# Reshaping a nanobody against the SufBD protein PH0883

The starting design is a 118-residue nanobody with no reliable predicted position on its target, the iron-sulfur cluster assembly SufBD family protein PH0883 from Pyrococcus horikoshii. All structures here are computed, and each outcome comes from comparing predicted interfaces, not from measurement.

Target sequence: MLLNGEDGSMTIKINHVKEYEALVEIYKKEGLDTSLFGNRIAAIIISGDKIIGLNSVPGVKIRGEEVENGVKADIEIADNVKLPFPIHLCTGYLRSEGYQKVIFNIKIGKNSIVKFTSHCIFPYAKDFSHEALTSIKVGENSWVSYEDEHIHGEGVRMISKTEIELNKNARYTGKFSLTKHRAKELKLEMIANLGERSVLELESKVKAVKDDSVEVREVAYLKGAYSRANLKSTVIAFDEARANVVNEAYGFGDYAKGHVECHEIVKGNADVQTVPLLRVKNDKAELTHEASIGRINEAQLMQLMAKGLTDEEATELIIRGLLGEY

Starting nanobody: EVQLVESGGGLVQPGGSLTLSCAASGFTFSSYALAWYRQAPGKKRELVAGITSGGSTVYMDSVKGRFTISRDNAKNSVYLQMNSLRAEDTAVYYCAARIQWYTGYDYWGQGTLVTVSS

Computed backbone of the complex, before any changes:
């Protein structure tokens, strides 16, 4: 491995130390990985419209710009970089009300292996709007994983739009999870363009409760020959929640292969709609889908608990049964 | 604000009966499931009986046939009739309401002590 750039490291701004420490304590309280704040971790730490932590490592250059109501960051990974630790993206908002916009432009060079760990940390939000725009370009033969887990208060309205471009032989594995905290209003959109022999795996899992409103759209354009995509969306909706899930796959490349899975679990008066859109544009492409909607019966849940299962065990058993996961 | 208030506990001889009551406020009572749990010293809290919004009931095996859960939606109350009491029924009994999904019962009363002793 040959690294030829300035490491670009910057120190944490001193006049934000209390806010930085507050974020670390939230990670501890929620069981998130605090080693992500270590000196060996390339990171950008955002609170509100301020960059409160910024660290680059050999092969990773992070540049941030504070803008009105948010932050714009450019993250560049050089060719031939294989990182032993994840790159940490922390987006915090510690006030109860307001608006935040974050723009990430991520470019991964050729022959690189990197993992991103992303957290949005809005624990006190009661009336807060968050907009995230993310562009990810993955160079030839590179393998990227991107895990995103959120901590939300009770009043978050979130719009997240992610565009992914996979070059030849690139692989992207993405995971989004918002199941332990309130969704309230969530619009999630992911659009991916797949080059020759590239592989995309996306998994999203969202729980909607009370009067939550959730919209999920995941799109794969299988443009290159032998490109492959697997899109899996799981929505758990209880109470009066509403969810709309649209998963799209477009088969352009020779021998392109796409699979779309939409799984919904419903209890109460929740309303969930799923729409698979599969368009084969090449005789040699193959697109398939699987969808399921199940309903939890509370008496069944209580029967399992009366036989000694914990609430979590009984709920998980019923959900696994509805999803066909034995 | 959600409140659950238990009453009716006390000391009773083996083979005796007690009726526990739980008065609820702060939510649309008729829309939600209610349950009675108990916890003896040094033991795990366990579900004794549950009743859905539609009136379906469930019971742990050891109390089936001896205990009856019921609800009165007009009075926002849930009851546990306990008959043929045994020493092993001695515990603090808690009323619980499931208002939010999957994290267990969200609201708990303070508990009422039932002691079965000769």
């Amino acid at each position: 491995m040959l690294l030829n750039g300035e490491d670009g490291s910057m120190t944490i701004k001193i006049n934000h130390v209390k806010e930085y420490e507050a974020l670390v304590e939230i990670y501890k309280k929620e069981g998130l990985d605090t080693s992500l704040f270590g000196n060996r971790i390339a990171a950008i730490i955002i609170s509100g419209d301020k960059i409160i932590g910024l660290n680059s490592v050999p092969g990773v250059k992070i540049r941030g710009e504070e803008v009105e109501n948010g932050v714009k960051a450019d993250i560049e990974i050089a060719d031939n970089v294989k990182l032993p630790f994840p790159i940490h993206l922390c987006t915090g908002y510690l006030r109860s009300e307001g608006y935040q916009k974050v723009i990430f432009n991520i470019k991964i060079g050729k022959n690189s292996i990197v993992k991103f760990t992303s957290h949005c940390i809005f624990p006190y939000a009661k009336d807060f709007s968050h907009e995230a725009l993310t562009s990810i370009k993955v160079g030839e033969n590179s393998w990227v994983s991107y895990e995103d887990e959120h901590i939300h208060g009770e009043g978050v309205r979130m719009i997240s739009k992610t565009e992914i471009e996979l070059n030849k032989n690139a692989r992207y594995t993405g995971k989004f999870s918002l199941t332990k905290h309130r969704a309230k209003e969530l619009k999630l959109e992911m659009i991916a363009n797949l080059g020759e022999r590239s592989v995309l795996e996306l998994e999203s899992k969202v729980k909607a409760v009370k009067d939550d409103s959730v919209e999920v759209r995941e799109v794969a354009y299988l443009k290159g020959a032998y490109s492959r995509a697997n899109l899996k969306s799981t929505v758990i909706a209880f109470d009066e929640a509403r969810a709309n899930v649209v998963n799209e796959a477009y088969g352009f490349g020779d021998y392109a292969k796409g699979h779309v899975e939409c799984h919904e679990i419903v209890k109460g008066n929740a309303d969930v709609q799923t729409v698979p859109l599969l368009r084969v544009k090449n005789d040699k492409a193959e697109l398939t889908h699987e969808a399921s909607i199940g309903r939890i019966n509370e008496a069944q849940l209580m029967q399992l608990m009366a036989k000694g299962l914990t609430d979590e065990e009984a709920t998980e058993l019923i959900i696994r049964g509805l999803l066909g996961e034995y | 604000e959600v409140q659950l208030v238990e009453s009716g506990g006390g000391l009773v001889q083996p083979g005796g009966s007690l009726t526990l009551s739980c008065a609820a406020s702060g939510f649309t009572f008729s829309s939600y499931a209610l349950a009675w749990y108990r916890q003896a010293p040094g033991k795990k809290r366990e579900l004794v009986a549950g009743i859905t919004s539609g009136g379906s009931t469930v019971y742990m095996d050891s109390v089936k046939g001896r205990f009856t859960i019921s609800r009165d939606n007009a009075k926002n109350s849930v009851y546990l009739q306990m008959n043929s009491l045994r020493a092993e029924d001695t515990a603090v009994y808690y009323c619980a309401a499931r208002i939010q999904w999957y994290t267990g019962y969200d609201y708990w009363g303070q508990g009422t002590l039932v002691t079965v002793s000769s």

Numbering is sequential along each chain, not by an antibody scheme. Swaps are always in the binder, and residues numbered above 200 belong to the target.

## Round 1

Q: Q100, in the CDR3 loop, has no dependable partner. What does Q100->W do?

A: The model finds binding just as unlikely. The large aromatic ring alone does not settle the nanobody, so the start remains the running best.

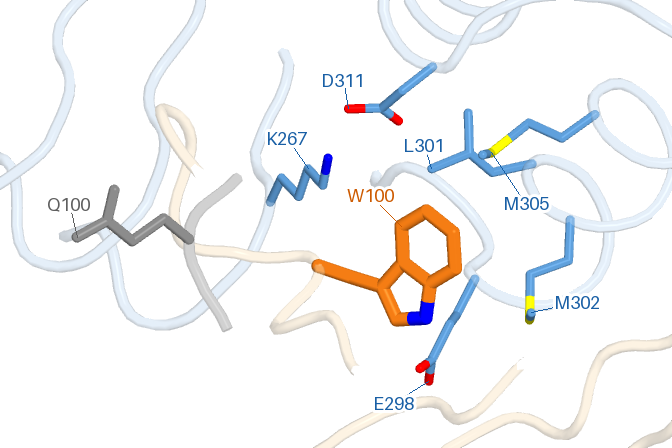
Q100->W near target E298, L301 and M305, with the old side chain gray, the new one orange and target residues blue. Dashes in these pictures mark polar contacts in a single prediction; the discussion ignores those that don't recur across predictions.

## Round 2

Q: What about S31->K + Q100->W + W101->Y, spanning CDR1 and CDR3, where no contacts can yet be assigned?

A: Predicted binding stays equally poor. The placement is still uncertain, and the swaps are dropped.

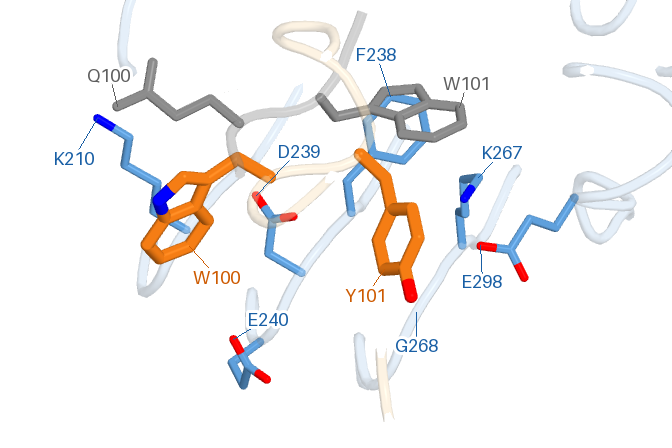
Q100->W + W101->Y near target D239, E240, K267 and G268.

## Round 3

Q: How does Q100->W + W101->Y fare on the same unsettled start?

A: This design is more likely to bind, by the model, and becomes the running best. Its pose remains too uncertain for contacts to explain why. The earlier rounds suggest that Y101 helps alongside W100, and that K31 cancels the benefit.

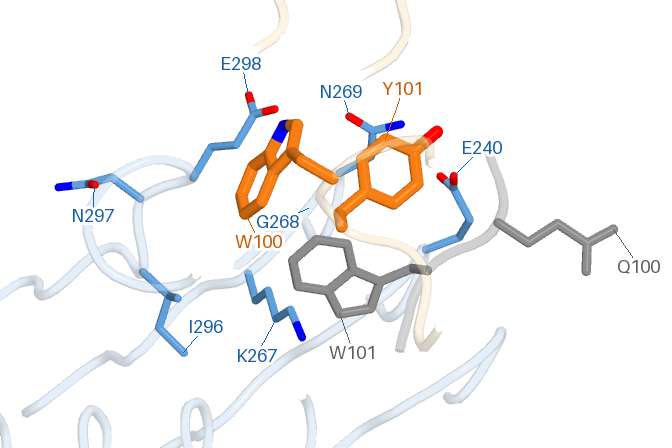
Q100->W + W101->Y near target E240, K267, N269 and I296.

## Round 4

Q: CDR3 still lacks defined partners. What follows from R98->K + I99->L + Y102->R + T103->G + G104->S?

A: The modelled interaction gets stronger, and all five swaps are kept. A definite pose appears, with K98 forming a salt bridge to target D311. R102 and G103 graze that aspartate, while L99 and S104 make no lasting contact. The charge pair plausibly anchors the loop, though no swap is tested alone.

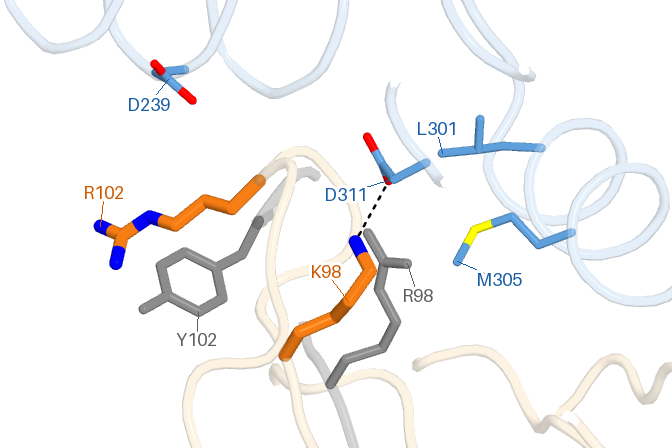
R98->K + Y102->R near target D239, M305 and D311.

## Round 5

Q: K98 pairs with target D311, R102 brushes it, and D106 has no regular partner. What does K98->L + R102->S + D106->R bring?

A: Binding becomes less likely, by the model, and the running best stands. The pose turns uncertain. Leucine cannot form the salt bridge, a possible cause, but the other swaps may contribute.

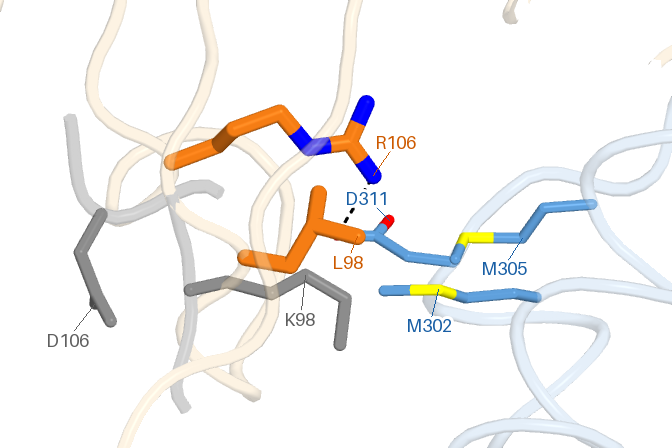
K98->L + D106->R near target M302, M305 and D311.

## Round 6

Q: In CDR2, T52 rests against target E298 and A299, and S56 skims A299; in CDR3, G103 skims D311. How about T52->I + S56->V + G103->W?

A: The modelled interaction weakens, so the set is discarded. No reliable pose survives. Added hydrophobic bulk may fit poorly at one or more of these sites.

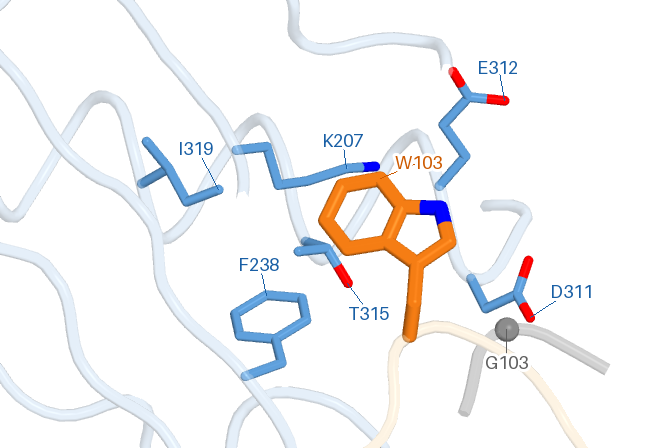
G103->W near target F238, D311, E312 and T315.

## Round 7

Q: A97 makes no lasting contact, K98 holds target D311, and Y105 lies against M305. What happens with A97->K + K98->I + Y105->F?

A: By the model, this variant is far less likely to bind, and it is set aside. The pose again dissolves when K98 turns hydrophobic. A lysine next door apparently cannot substitute, and may itself disturb the base of the loop.

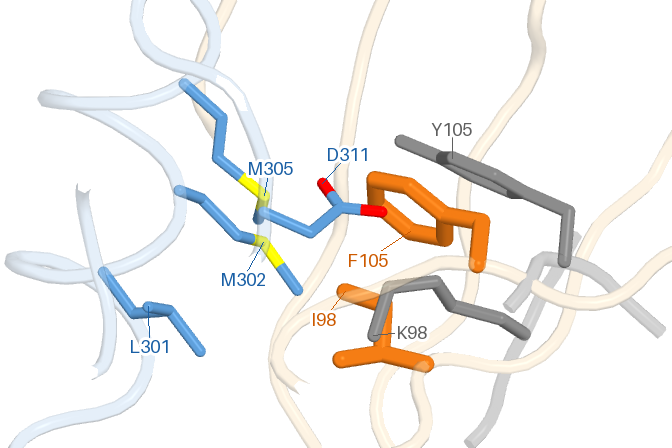
K98->I + Y105->F near target L301, M305 and D311.

## Round 8

Q: A35 has no steady partner, S56 grazes target A299, and Y105 meets M305. What does A35->G + S56->R + Y105->W change?

A: The modelled interaction gets slightly stronger, making this the running best. R56 packs against A299 and W105 against M305, while G35 has no partner. Binder A33 gains contact with M302 and Y59 a backbone hydrogen bond to Q303, though V58 leaves A306. A snugger fit along the target helix may explain the joint gain.

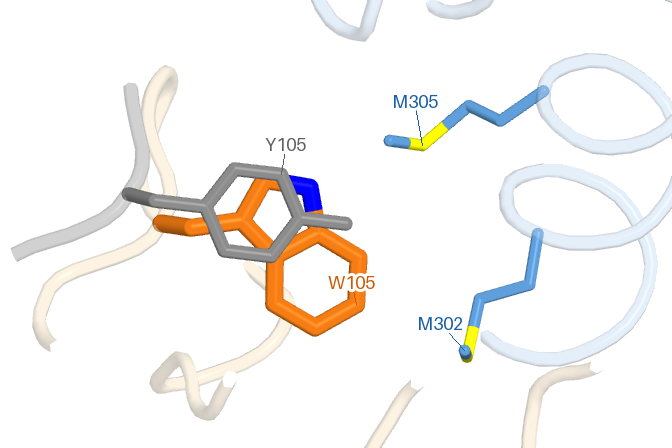
Y105->W beside target M302 and M305.

## Round 9

Q: Y59, in CDR2, shares a backbone hydrogen bond with target Q303. What is the effect of Y59->L?

A: Predicted binding weakens, so tyrosine stays. L59 only brushes Q303 and A306, and binder A33 loses M302, although D61 gains a salt bridge to K307. The aromatic ring may help position this stretch of backbone against the helix.

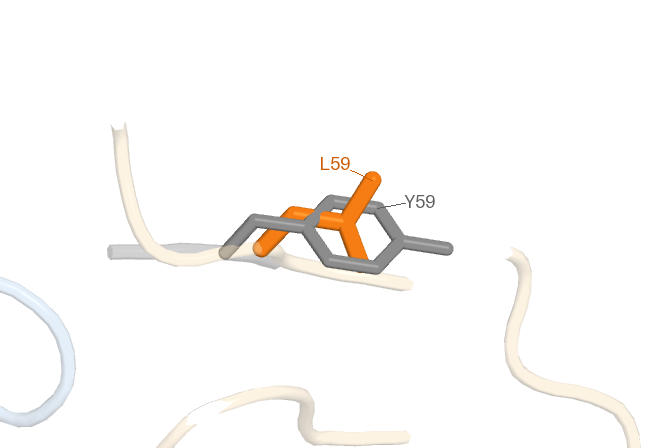
Y59->L, with no target residue close enough to be drawn.

## Round 10

Q: R56 leans on target A299, and G103 lightly touches D311. Where does R56->T + G103->P lead?

A: The design is more likely to bind, by the model, and both swaps carry forward. T56 keeps the A299 contact, P103 grazes D311 and E312, and framework D61 gains a salt bridge to K307. Proline may stiffen CDR3, while compact threonine seems sufficient beside A299.

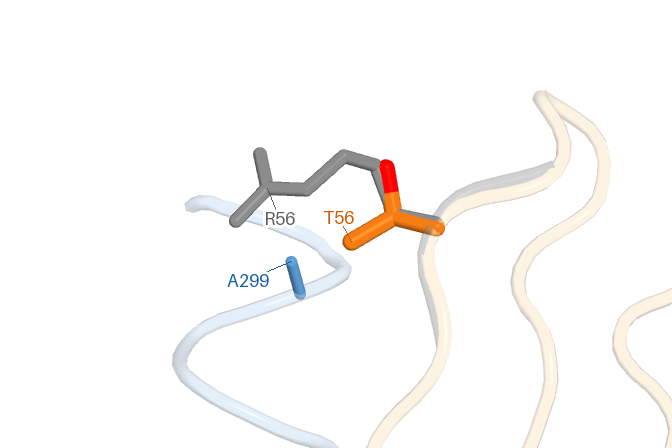
R56->T beside target A299.

## Round 11

Q: A33, in CDR1, sits against target M302, and S104 has no stable contact. What comes of A33->T + S104->G?

A: The modelled interaction is about the same, and the running best holds. T33 keeps M302 and hydrogen-bonds to E298, G104 makes a backbone hydrogen bond to D311, and P103 settles against E312. However, W100 loses its packing with L301, which may offset these gains.

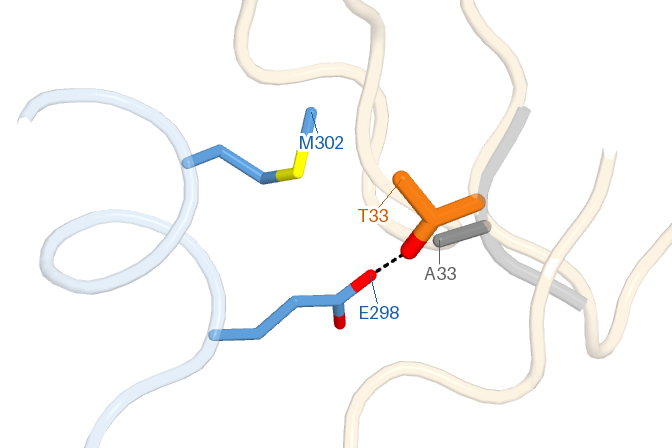
A33->T beside target E298 and M302.

## Round 12

Q: D61 pairs with target K307, and P103 skims D311 and E312. How does D61->E + P103->G compare?

A: Binding is slightly less likely, by the model, and neither swap is kept. E61 loses the salt bridge despite its unchanged charge, and G103 grazes only D311. Either the longer acid or the looser loop could be responsible.

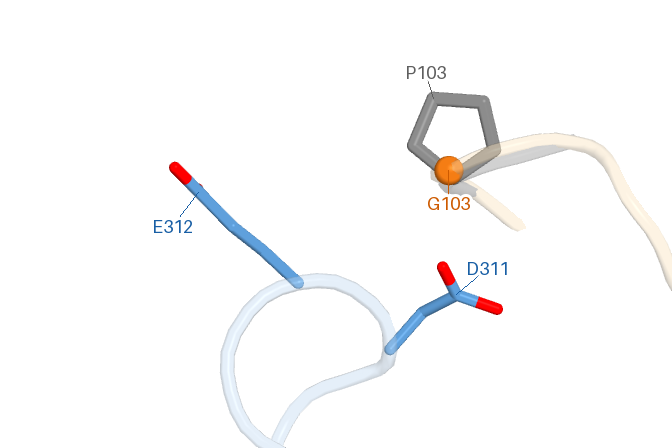
P103->G beside target D311 and E312.

## Round 13

Q: Y101 lies against target K267 and G268, with a backbone hydrogen bond to K267; S104 remains unengaged. What about Y101->F + S104->G?

A: The modelled interaction gets weaker, leaving the running best unchanged. F101 keeps the packing but loses the backbone bond; G104 bonds to D311, and W100 loses L301. Since S104->G is tolerated in round 11, the missing tyrosine hydroxyl is the likelier cause, perhaps because it helps seat the residue in polar surroundings.

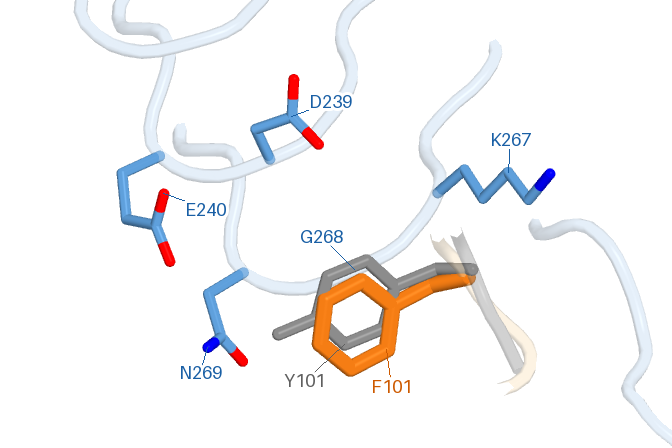
Y101->F among target E240, K267, G268 and N269.

## Round 14

Q: A33 contacts target M302, S53 hydrogen-bonds to E298, framework K64 brushes Q303, and S104 has no partner. What does A33->T + S53->R + K64->E + S104->G do?

A: The model rates binding more likely, and this becomes the running best. In CDR2, R53 keeps a backbone bond to E298 and adds packing and a salt bridge there. T33 and G104 bond as in round 11, while E64 makes no lasting contact. V58 regains A306, and W100 loses L301. Comparison with round 11 points to R53, E64 or both.

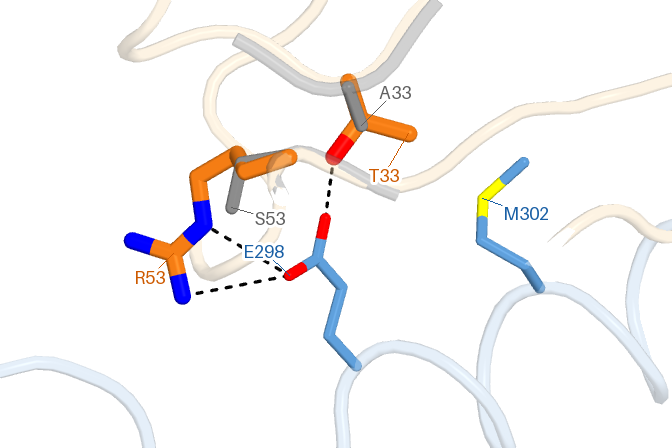
A33->T + S53->R beside target E298 and M302.

## Round 15

Q: R53 engages target E298 through charge, packing and a backbone bond. What does R53->S alone show?

A: The modelled interaction gets slightly weaker, so arginine stays. Serine still hydrogen-bonds to E298, suggesting that the salt bridge and packing add only a modest benefit.

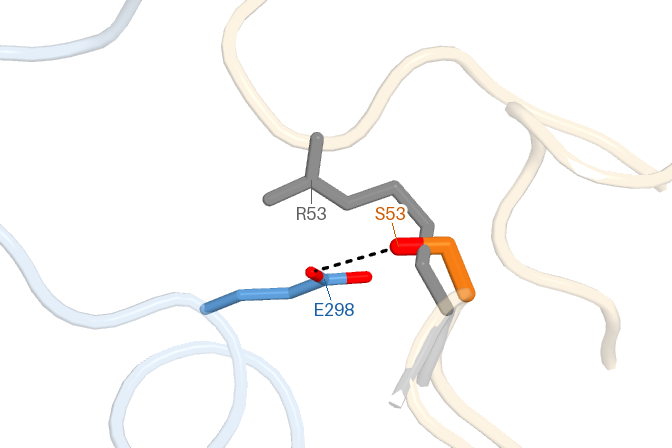
R53->S beside target E298.

## Round 16

Q: T33 bonds to target E298 and presses on M302, while L99 has no steady partner. What results from T33->S + L99->I?

A: Binding is slightly more likely, by the model, and both swaps are kept. S33 retains the E298 bond without the M302 contact, and I99 stays unengaged. Y101 picks up a hydrogen bond to N269 and a backbone one to K267, while W105 loses contact with M302. A small resettling of CDR3, from either swap, may be the reason.

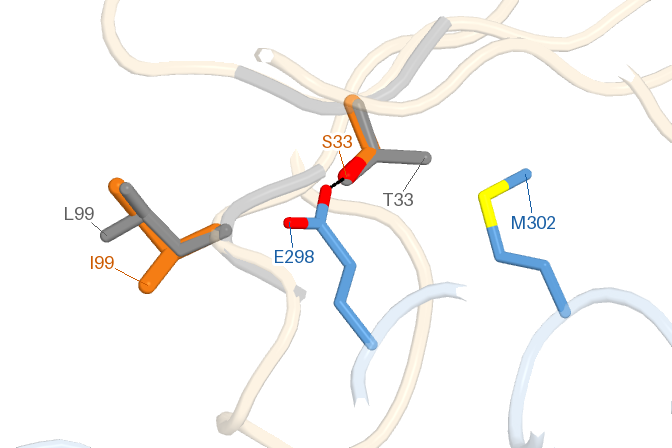
T33->S + L99->I, shown with target E298 and M302.

## What this target wants

The design from round 16 is the overall best. It is predicted to be far more likely to bind than the start, with moderate confidence in its interface.

Final nanobody: EVQLVESGGGLVQPGGSLTLSCAASGFTFSSYSLGWYRQAPGKKRELVAGITRGGTTVYMDSVEGRFTISRDNAKNSVYLQMNSLRAEDTAVYYCAAKIWYRPGWDYWGQGTLVTVSS

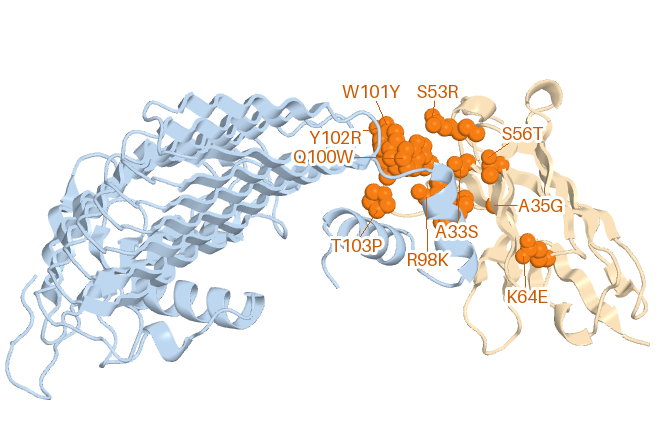
The final complex, with the target pale blue, the binder pale orange and side chains that differ from the start as orange spheres.

The predictions favor complementary charges: binder K98 against target D311, R53 against E298, R102 against E240, and D61 against K307. Around E298 and A299, they also favor small polar side chains, as in binder S33, T52 and T56.

Aromatic and hydrophobic side chains supply much of the modelled packing. W100 lies against K267, I296, E298 and, in the final design, L301. W105 covers M305, while binder L47 and V58 line the same helix. Tyrosine suits position 101, where it packs and hydrogen-bonds to E240 and N269. Further along CDR3, P103 rests on E312 and G104 makes a backbone bond to D311.

The predictions argue against leucine at 59 and lysine at 31. With less certainty, since these swaps come in groups, they also disfavor hydrophobic replacements for K98, phenylalanine at 101, and combined hydrophobic bulk at 52, 56 and 103.